# Fitting a helical minibinder to a mixed acidic and nonpolar surface

A protein surface that sets carboxylates beside hydrocarbon makes two demands on a partner. Its nonpolar groups are best covered and kept from water, while its charged groups resist burial unless they receive hydrogen bonds or a countercharge. The site considered here, on glycine cleavage system protein H from Paraconexibacter, poses this problem to a 91-residue minibinder. All structures and outcomes below come from computation, not measurement.

Target sequence: MRGTYIEVDGFTLDPGLLYDPQTHMWVEPRDGGIVRVGFDPLGRETSGDIVSLSFVPVGTVVDRGGSFGDVEAAKLVGPLLSPVAGTVRAHSADALADPGMVNHDPLGAWLVELEPDPGTPPADGLLTGDALPEWFSAEVARFRAKGMIAE

Starting binder sequence: LEITPEEKEEILREIEELREEADRIVEEFFKNPTKESLEKFEREDKEYLEKKKKLYRRLRPYGDKELTEAFVKLPPYVLLQYGEVKKKARQ

Co-folded model of the target and the binder:
Amino acid sequence: MRGTYIEVDGFTLDPGLLYDPQTHMWVEPRDGGIVRVGFDPLGRETSGDIVSLSFVPVGTVVDRGGSFGDVEAAKLVGPLLSPVAGTVRAHSADALADPGMVNHDPLGAWLVELEPDPGTPPADGLLTGDALPEWFSAEVARFRAKGMIAE
Amino acid sequence: LEITPEEKEEILREIEELREEADRIVEEFFKNPTKESLEKFEREDKEYLEKKKKLYRRLRPYGDKELTEAFVKLPPYVLLQYGEVKKKARQ
């Protein structure tokens, strides 16, 4: 298990991951300066069941907030927005073949690997650890006030 | 693919119309939350989602950053199928 999971307002988080408050994607640093990205639980919850995923070609350069692919889900169709500026280096063949793994385990289901742009810290603008409970609780409340989740 | 200013303005207008439609669907349900109005809400939510999907497929080939940014601000769903909305309608 990557870390000790915590619960915040009924959602499970891994405090060892980095979380982008803009895209609701998590970021996981890997060896060789690579990061993996995937949906945080709120990003997953608001999409509904994911039916299909597609990713831009390996080698594509994306800005932070730029699209690295497309998602079609029960409640959403749209771009997959990158939490980091960088170059796509790998696609998750498992996520492409079975998007259902993202539905069941968004924290364990990476989508793409990126090589972050040189000179940009991979954690810049991301939240982790002890910052997560207050931030995520506020985000849940904000999305609920907009009617984007039930409670 | 290059987008004409006319086509871009039309897509932006359609995005705004969808935002207004989503707001109206939610507002109408909460005026009188009943089983009947939930059924209407669920039908309209499904129609809204289909319009969103169609619009995304239309704008996606252009790769236009402004259109993408405007599109992602649309409510991802009208929220009729989750939690407290369904509970209130059944009370």
């Amino acid at each position: 298990m990557r870390g000790t999971y915590i619960e915040v307002d009924g959602f499970t988080l891994d405090p060892g991951l980095l979380y982008d408050p803009q895209t609701h994607m998590w970021v996981e640093p890997r060896d060789g300066g690579i990061v993996r990205v995937g949906f945080d639980p709120l990003g997953r919850e608001t999409s509904g069941d994911i039916v299909s995923l597609s990713f831009v070609p390996v080698g594509t350069v994306v800005d932070r907030g730029g699209s690295f692919g497309d998602v079609e889900a029960a409640k959403l169709v749209g771009p997959l927005l990158s939490p980091v500026a960088g170059t796509v280096r790998a696609h998750s063949a498992d996520a492409l073949a079975d998007p259902g793994m993202v539905n069941h385990d968004p924290l364990g289901a990476w989508l793409v690997e990126l090589e972050p742009d040189p000179g940009t810290p991979p954690a810049d603008g991301l939240l982790t650890g002890d910052a997560l409970p207050e931030w995520f609780s506020a985000e849940v409340a904000r999305f609920r006030a907009k009617g984007m989740i039930a409670e | 693919l290059e987008i004409t200013p006319e086509e871009k303005e039309e897509i932006l207008r359609e995005i705004e119309e969808l935002r207004e439609e989503a707001d109206r669907i939610v507002e109408e349900f909460f005026k009188n939350p009943t089983k009947e109005s939930l059924e209407k809400f669920e039908r309209e939510d499904k129609e809204y989602l289909e319009k969103k999907k169609k619009l995304y497929r239309r704008l996606r080939p252009y790769g236009d950053k402004e259109l993408t940014e405007a599109f992602v601000k649309l409510p991802p769903y009208v929220l009729l199928q989750y939690g407290e909305v369904k509970k209130k309608a059944r009370q």

The target's strands present acidic Asp70 and Glu72 near a nonpolar stretch of Val77, Gly78 and Pro79. From the binder's second helix, Tyr56 lies across that stretch and hydrogen-bonds to Asp70, while Arg57 and Arg60 form salt bridges with Glu72 and Asp70, respectively. Binder Leu49 and Lys53 rest against target Lys75 and Val77.

On the binder's third helix, Phe71 meets target Val77, and Thr68 and Val72 meet target Pro79. Further along, binder Pro76, Tyr77 and Leu79 gather around Met148 in a target loop.

Each trial alters the current lead, initially this starting design, and is compared with it. All changes are in the binder.

## Trial 1: Leu49→Ile + Lys53→Val

With Leu49→Ile + Lys53→Val, the design is a poorer predicted binder. The original second-helix residues lie against target Lys75 and Val77, but the variant cannot be placed reliably on the target, so its contacts are unknown. Isoleucine and valine both branch at the β-carbon and suit a helix less well than the residues they replace, and valine lacks lysine's reach. Either change could be responsible, and neither is kept.

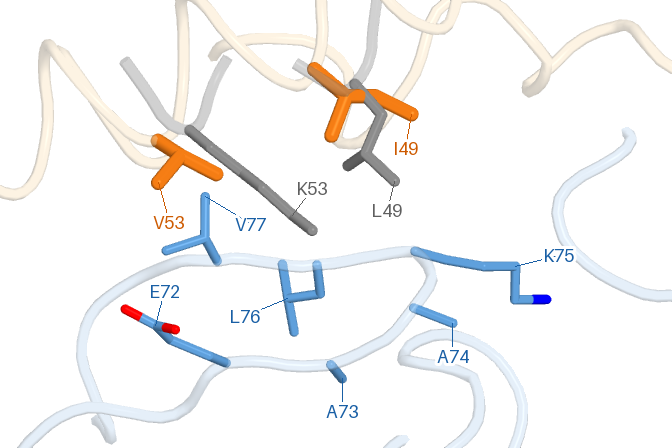
Leu49→Ile + Lys53→Val near target Lys75, Leu76 and Val77, with old side chains in gray, new ones in orange and target residues in blue. Each close-up shows one of several predicted models, with close polar atoms joined by dashes; the text follows the consensus of the predictions, so the two can differ.

## Trial 2: Tyr56→His

Tyr56→His greatly reduces predicted binding. Tyrosine covers target Val77, Gly78 and Pro79 while hydrogen-bonding to Asp70; with histidine, no dependable arrangement of the complex emerges. Histidine can also donate a hydrogen bond, but its smaller, more polar ring probably cannot cover the nonpolar stretch and reach the carboxylate at once. Tyr56 stays.

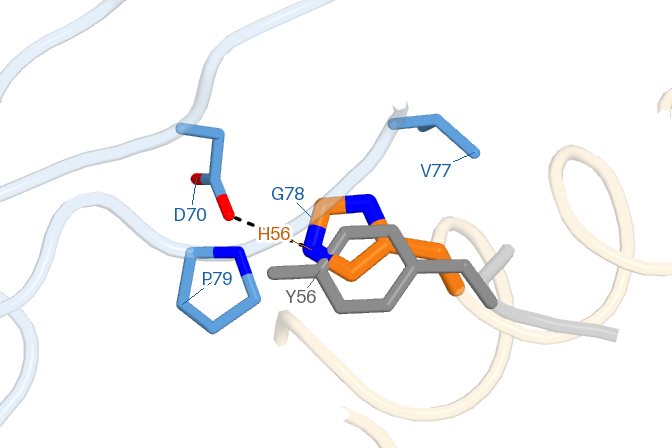
Tyr56→His beside target Asp70, Val77, Gly78 and Pro79.

## Trial 3: Phe71→Trp

Phe71→Trp is computed to be favorable. On the third helix, phenylalanine offers only nonpolar contact with target Val77, whereas tryptophan hydrogen-bonds to that residue's backbone. Binder Arg60 also settles against target Asp70.

The indole ring keeps a broad aromatic face and adds an NH donor, which may explain the gain: even a hydrophobic target residue has polar backbone atoms to satisfy. The Trp71 design becomes the current lead.

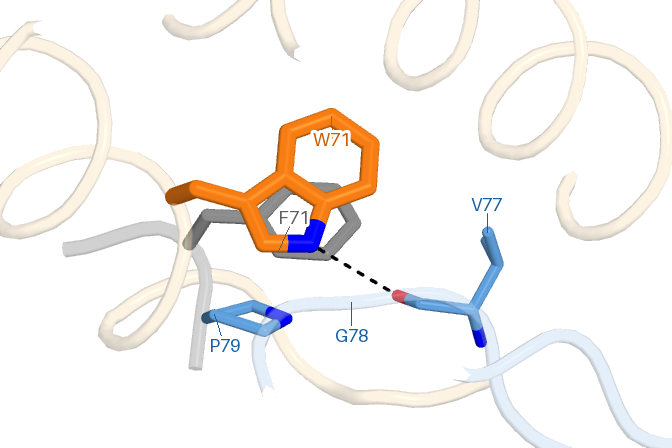
Phe71→Trp beside target Val77, Gly78 and Pro79.

## Trial 4: Tyr56→Thr

The predicted effect of Tyr56→Thr is strongly negative. The tyrosine's contacts with target Asp70 and Val77 through Pro79 give way to a complex of uncertain geometry. Threonine retains a hydroxyl, but holds it close to the helix and has no ring, so it is probably too short for either of tyrosine's roles. The change is dropped.

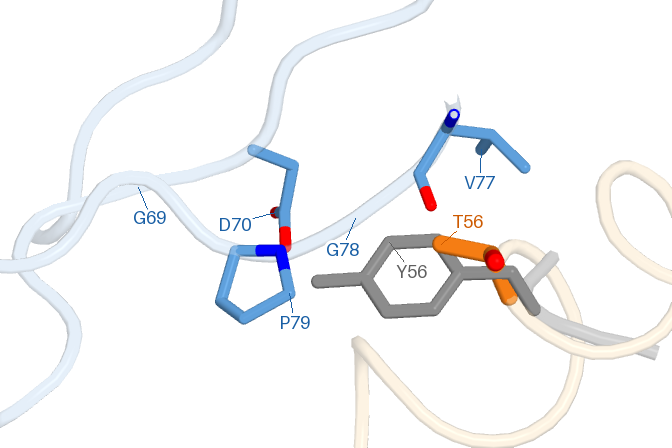
Tyr56→Thr, with the variant superimposed on the earlier design's pose, near target Asp70, Val77, Gly78 and Pro79.

## Trial 5: Tyr56→Arg

Tyr56→Arg ranks far lower than the current lead. Arginine could in principle replace the hydrogen bond to target Asp70 with a salt bridge, yet the variant finds no trustworthy placement. A flexible, charged side chain is likely a poor substitute for a rigid ring over Val77, Gly78 and Pro79. The current lead stands.

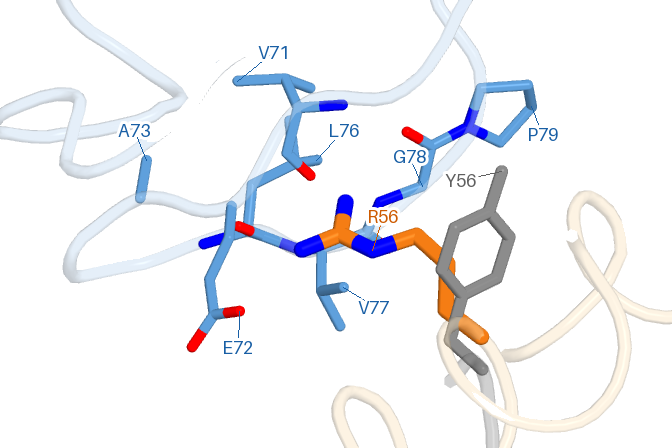
Tyr56→Arg, overlaid on the earlier design's pose, near target Glu72, Val77, Gly78 and Pro79.

## Trial 6: Tyr56→Phe

Predicted binding is reduced by Tyr56→Phe. The ring still lies against target Asp70, Val77, Gly78 and Pro79, but the hydrogen bond to Asp70 is gone. Elsewhere, binder Trp71 gains contact with Val77, and binder Leu49 leaves target Lys75.

Phenylalanine differs from tyrosine only by the hydroxyl, so this comparison helps separate two roles. The six-membered ring appears sufficient to hold the binding arrangement, while the hydroxyl probably contributes by satisfying the adjacent carboxylate. Tyrosine is retained.

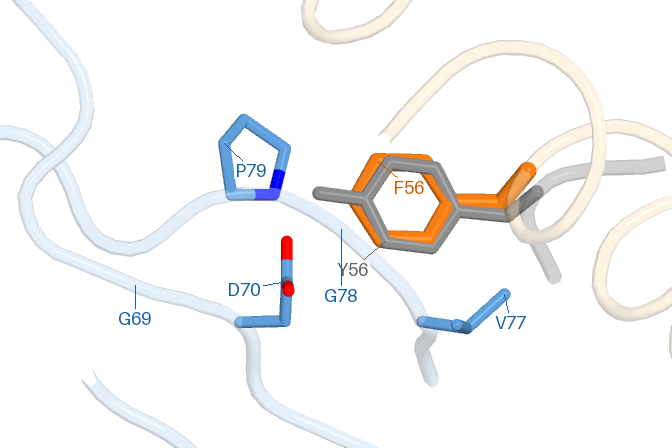
Tyr56→Phe beside target Asp70, Val77, Gly78 and Pro79.

## Trial 7: Lys65→Thr

Lys65→Thr leaves predicted binding essentially unchanged. Neither side chain at this third-helix position makes lasting contact with the target, which is consistent with the small consequence of removing the charge. The current lead keeps Lys65.

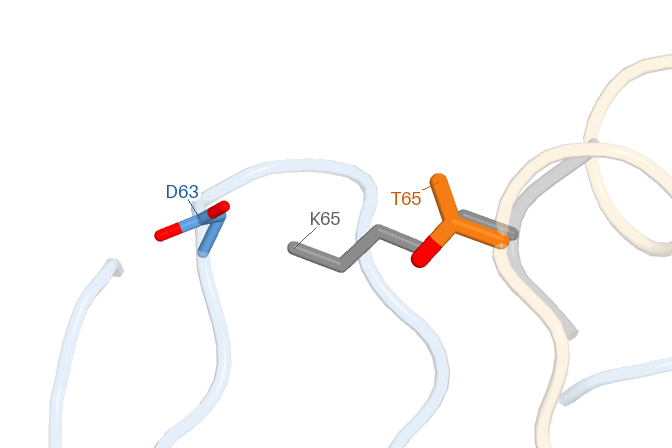
Lys65→Thr, shown with target Asp63.

## Trial 8: Lys52→Gln + Pro75→Leu

Together, Lys52→Gln + Pro75→Leu give a better predicted binder. On the second helix, Lys52 only grazes target Val77, and glutamine brushes Lys75, Leu76 and Val77. On the third, Pro75 has no persistent target contact, whereas leucine lightly meets Leu76, Val77 and Gly78.

Other binder residues adjust. Leu49 shifts from target Lys75 to Leu76, and Lys87 gains a hydrogen bond to the backbone of target Ala145. Arg60 loses its close packing with Asp70, as does Thr68 with Pro79.

Glutamine removes a positive charge near target Lys75, while leucine adds nonpolar surface and restores a backbone NH to the helix. Either could help, and their contributions cannot be separated. Both enter the current lead.

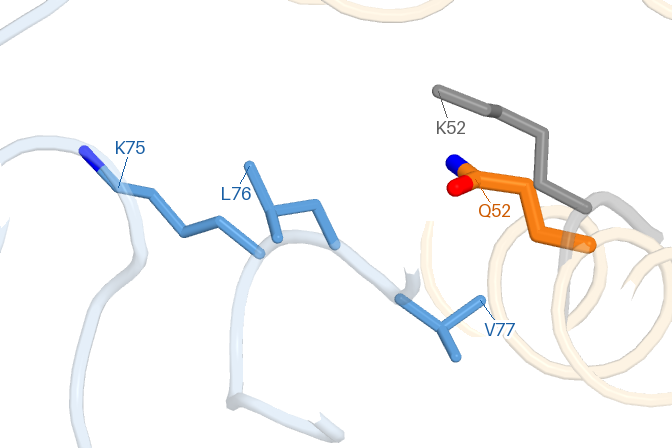
Lys52→Gln beside target Lys75, Leu76 and Val77.

## Trial 9: Lys53→Arg

Lys53→Arg ranks about level with the current lead. Arginine preserves lysine's contact with target Val77 and adds a hydrogen bond to the backbone of Ala73. An exposed hydrogen bond largely replaces one made with water, which may be why this one brings no clear gain. Lys53 remains.

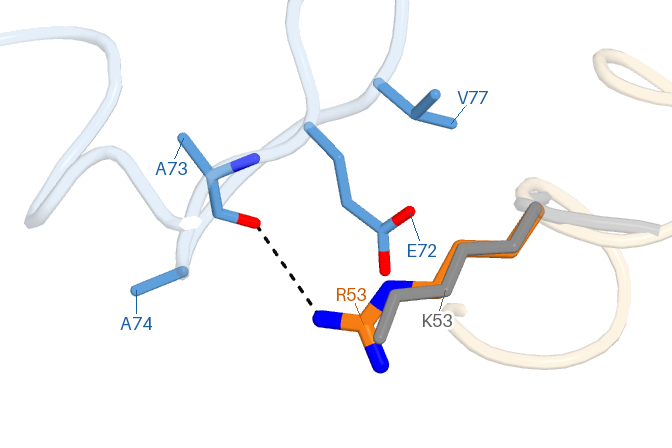
Lys53→Arg near target Glu72, Ala73, Ala74 and Val77.

## Trial 10: Leu79→Phe

The predicted effect of Leu79→Phe is neutral. This third-helix leucine makes only glancing contact with target Thr46, Lys75, Leu76 and Met148; the larger ring sits firmly against Thr46, Leu76 and Met148. Binder Arg60 moves its salt bridge from Asp70 to Glu72 while resting against Asp70, and binder Thr68 regains Pro79, but binder Leu49 loses Leu76. These gains and losses may cancel, and the change is not adopted.

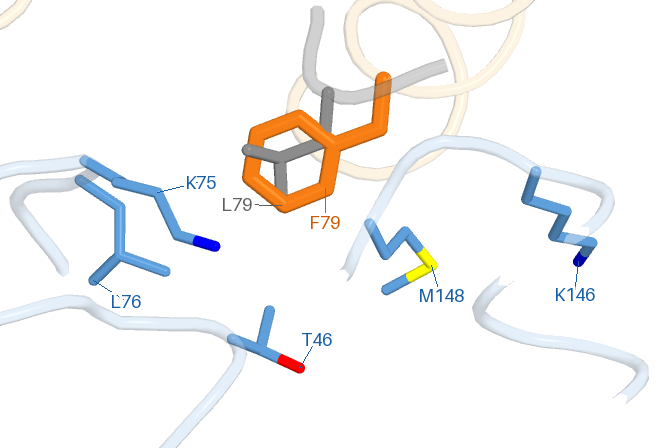
Leu79→Phe among target Thr46, Lys75, Leu76, Lys146 and Met148.

## Trial 11: Tyr56→Met

Tyr56→Met is computed to be highly unfavorable. In place of tyrosine's defined seat on target Asp70 and Val77 through Pro79, the model gives no reliable binding arrangement. Methionine is hydrophobic but has neither a flat ring nor a hydroxyl. Set beside the milder loss with phenylalanine, this suggests that shape matters here as well as hydrophobicity. Tyr56 is kept.

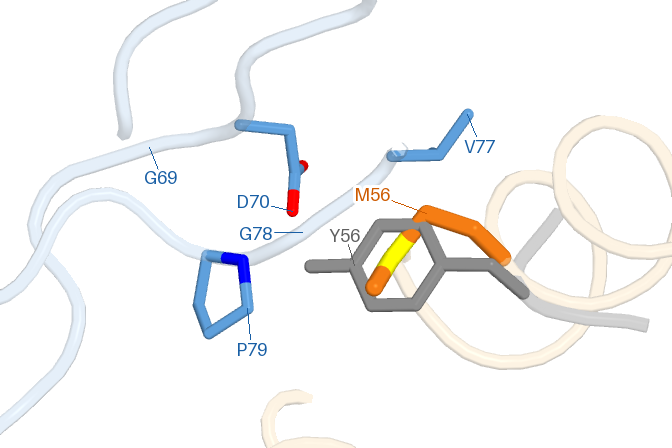
Tyr56→Met near target Asp70, Val77, Gly78 and Pro79.

## Trial 12: Val72→Tyr

Val72→Tyr makes a much poorer predicted binder. In the current lead, this third-helix valine nestles against target Pro79 and Leu81, whereas tyrosine keeps only Leu81. Binder Gln52 gains a hydrogen bond to the Val77 backbone and binder Thr68 contacts Pro79, but these do not compensate. The large ring is probably unable to fit where the compact valine sits, and the change is discarded.

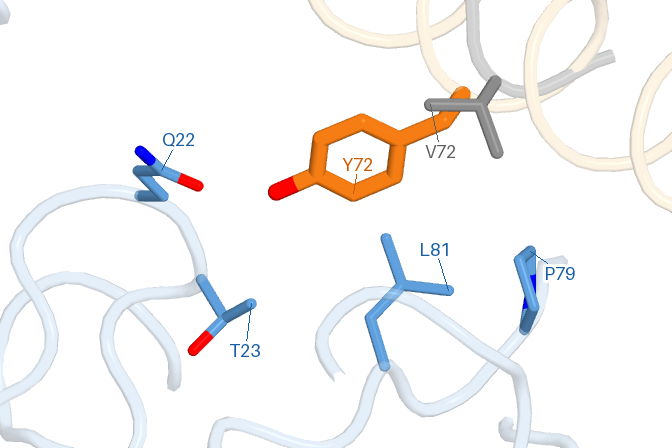
Val72→Tyr near target Gln22, Thr23, Pro79 and Leu81.

## Trial 13: Arg60→Tyr

With Arg60→Tyr, the design ranks lower. The second-helix arginine forms a salt bridge with target Asp70, while tyrosine merely lies against it. Binder Thr68 gains contact with Pro79, but covering a carboxylate with a neutral ring is likely a poor exchange for pairing its charge. Arg60 stays.

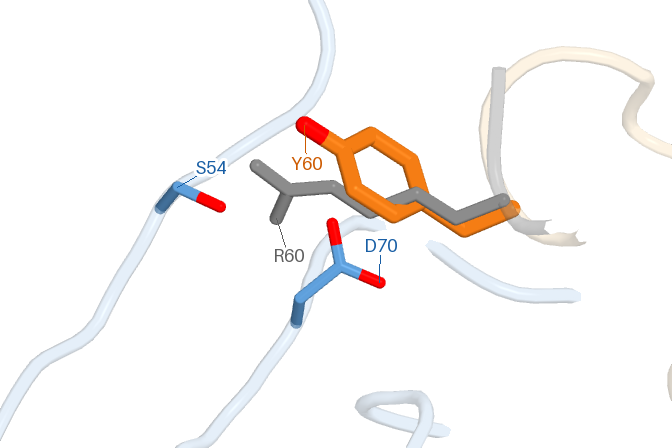
Arg60→Tyr beside target Ser54 and Asp70.

## Trial 14: Pro76→Asn

Predicted binding is greatly improved by Pro76→Asn. Although Pro76 meets target Met148 in the starting design, it has no sustained target contact in the current lead, and neither does asparagine. Binder Arg60 switches its salt bridge from Asp70 to Glu72 while lying against Asp70, and binder Thr68 regains Pro79.

The same shifts accompany the neutral Leu79→Phe change, so the contacts do not explain this gain. Replacing proline frees the backbone and supplies an NH, which might let the third helix settle more favorably. Asn76 joins the current lead.

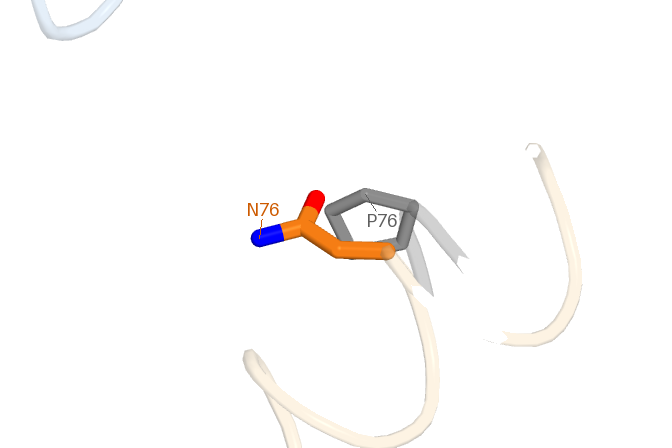
Pro76→Asn, with no target residue near enough to be drawn.

## Trial 15: Arg57→Ser + Leu79→Tyr

The predicted effect of Arg57→Ser + Leu79→Tyr is negative. At position 79, tyrosine extends leucine's contact with target Thr46 to Phe143 and Met148. At position 57, serine loses arginine's salt bridge with target Glu72 and makes no regular target contact. Binder Arg60 also gives up Glu72 and hydrogen-bonds to target Ser54, while binder Lys53 moves against Glu72 and forms a salt bridge.

Trading two arginine partners of Glu72 for one lysine may account for the loss, although a cost from Tyr79 cannot be excluded. Neither change is kept.

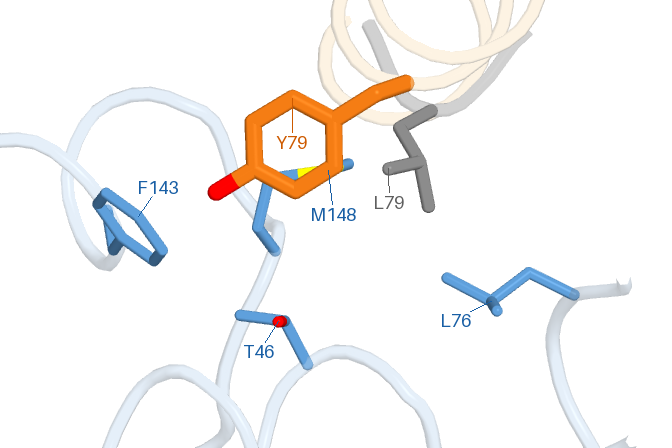
Leu79→Tyr among target Thr46, Leu76, Phe143 and Met148.

## The final design

The best design overall comes from trial 14 and carries Lys52→Gln + Phe71→Trp + Pro75→Leu + Pro76→Asn. It ranks far higher than the starting design, and its interface is modelled with confidence.

Final binder sequence: LEITPEEKEEILREIEELREEADRIVEEFFKNPTKESLEKFEREDKEYLEKQKKLYRRLRPYGDKELTEAWVKLLNYVLLQYGEVKKKARQ

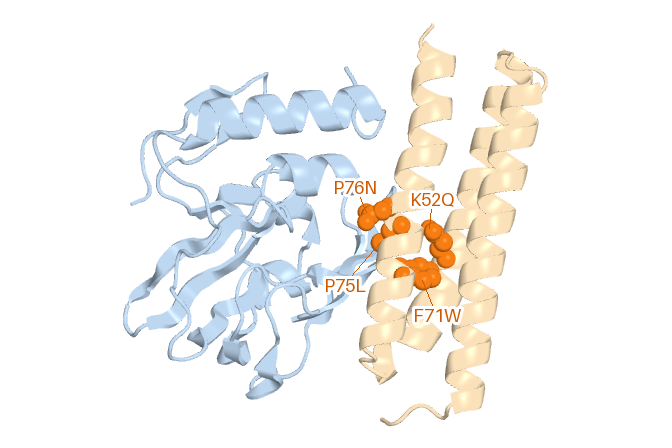
The whole final complex, with the target in pale blue, the binder in pale orange and side chains that differ from the start as orange spheres.

## What this target wants from a binder

The predictions favor an interface centered on binder Tyr56, whose ring covers target Val77, Gly78 and Pro79 and whose hydroxyl meets Asp70. Beside it, they favor an aromatic hydrogen-bond donor, Trp71, for the Val77 backbone, and a compact nonpolar residue, Val72, against Pro79. Long, positive side chains at binder positions 57 and 60 complement the acidic Asp70 and Glu72, with the clearer evidence at 60.

Around this core, binder Leu49 meets target Leu76, Lys53 meets Val77, and Thr68 meets Pro79. At the far end, binder Leu79 rests on Thr46, Leu80 on Lys146, and Lys87 on Lys146 and Gly147 with a hydrogen bond to the Ala145 backbone. Position 53 tolerates arginine, 79 phenylalanine and 65 threonine. The predictions also favor asparagine over proline at 76, apparently indirectly, and Gln52 with Leu75 as a pair.

The changes to avoid, by these computations, are replacing Tyr56, especially with a residue lacking its six-membered ring, putting a bulky tyrosine at 72, and exchanging the charge at 60 for a neutral ring. The pairs Ile49 with Val53 and Ser57 with Tyr79 are also disfavored.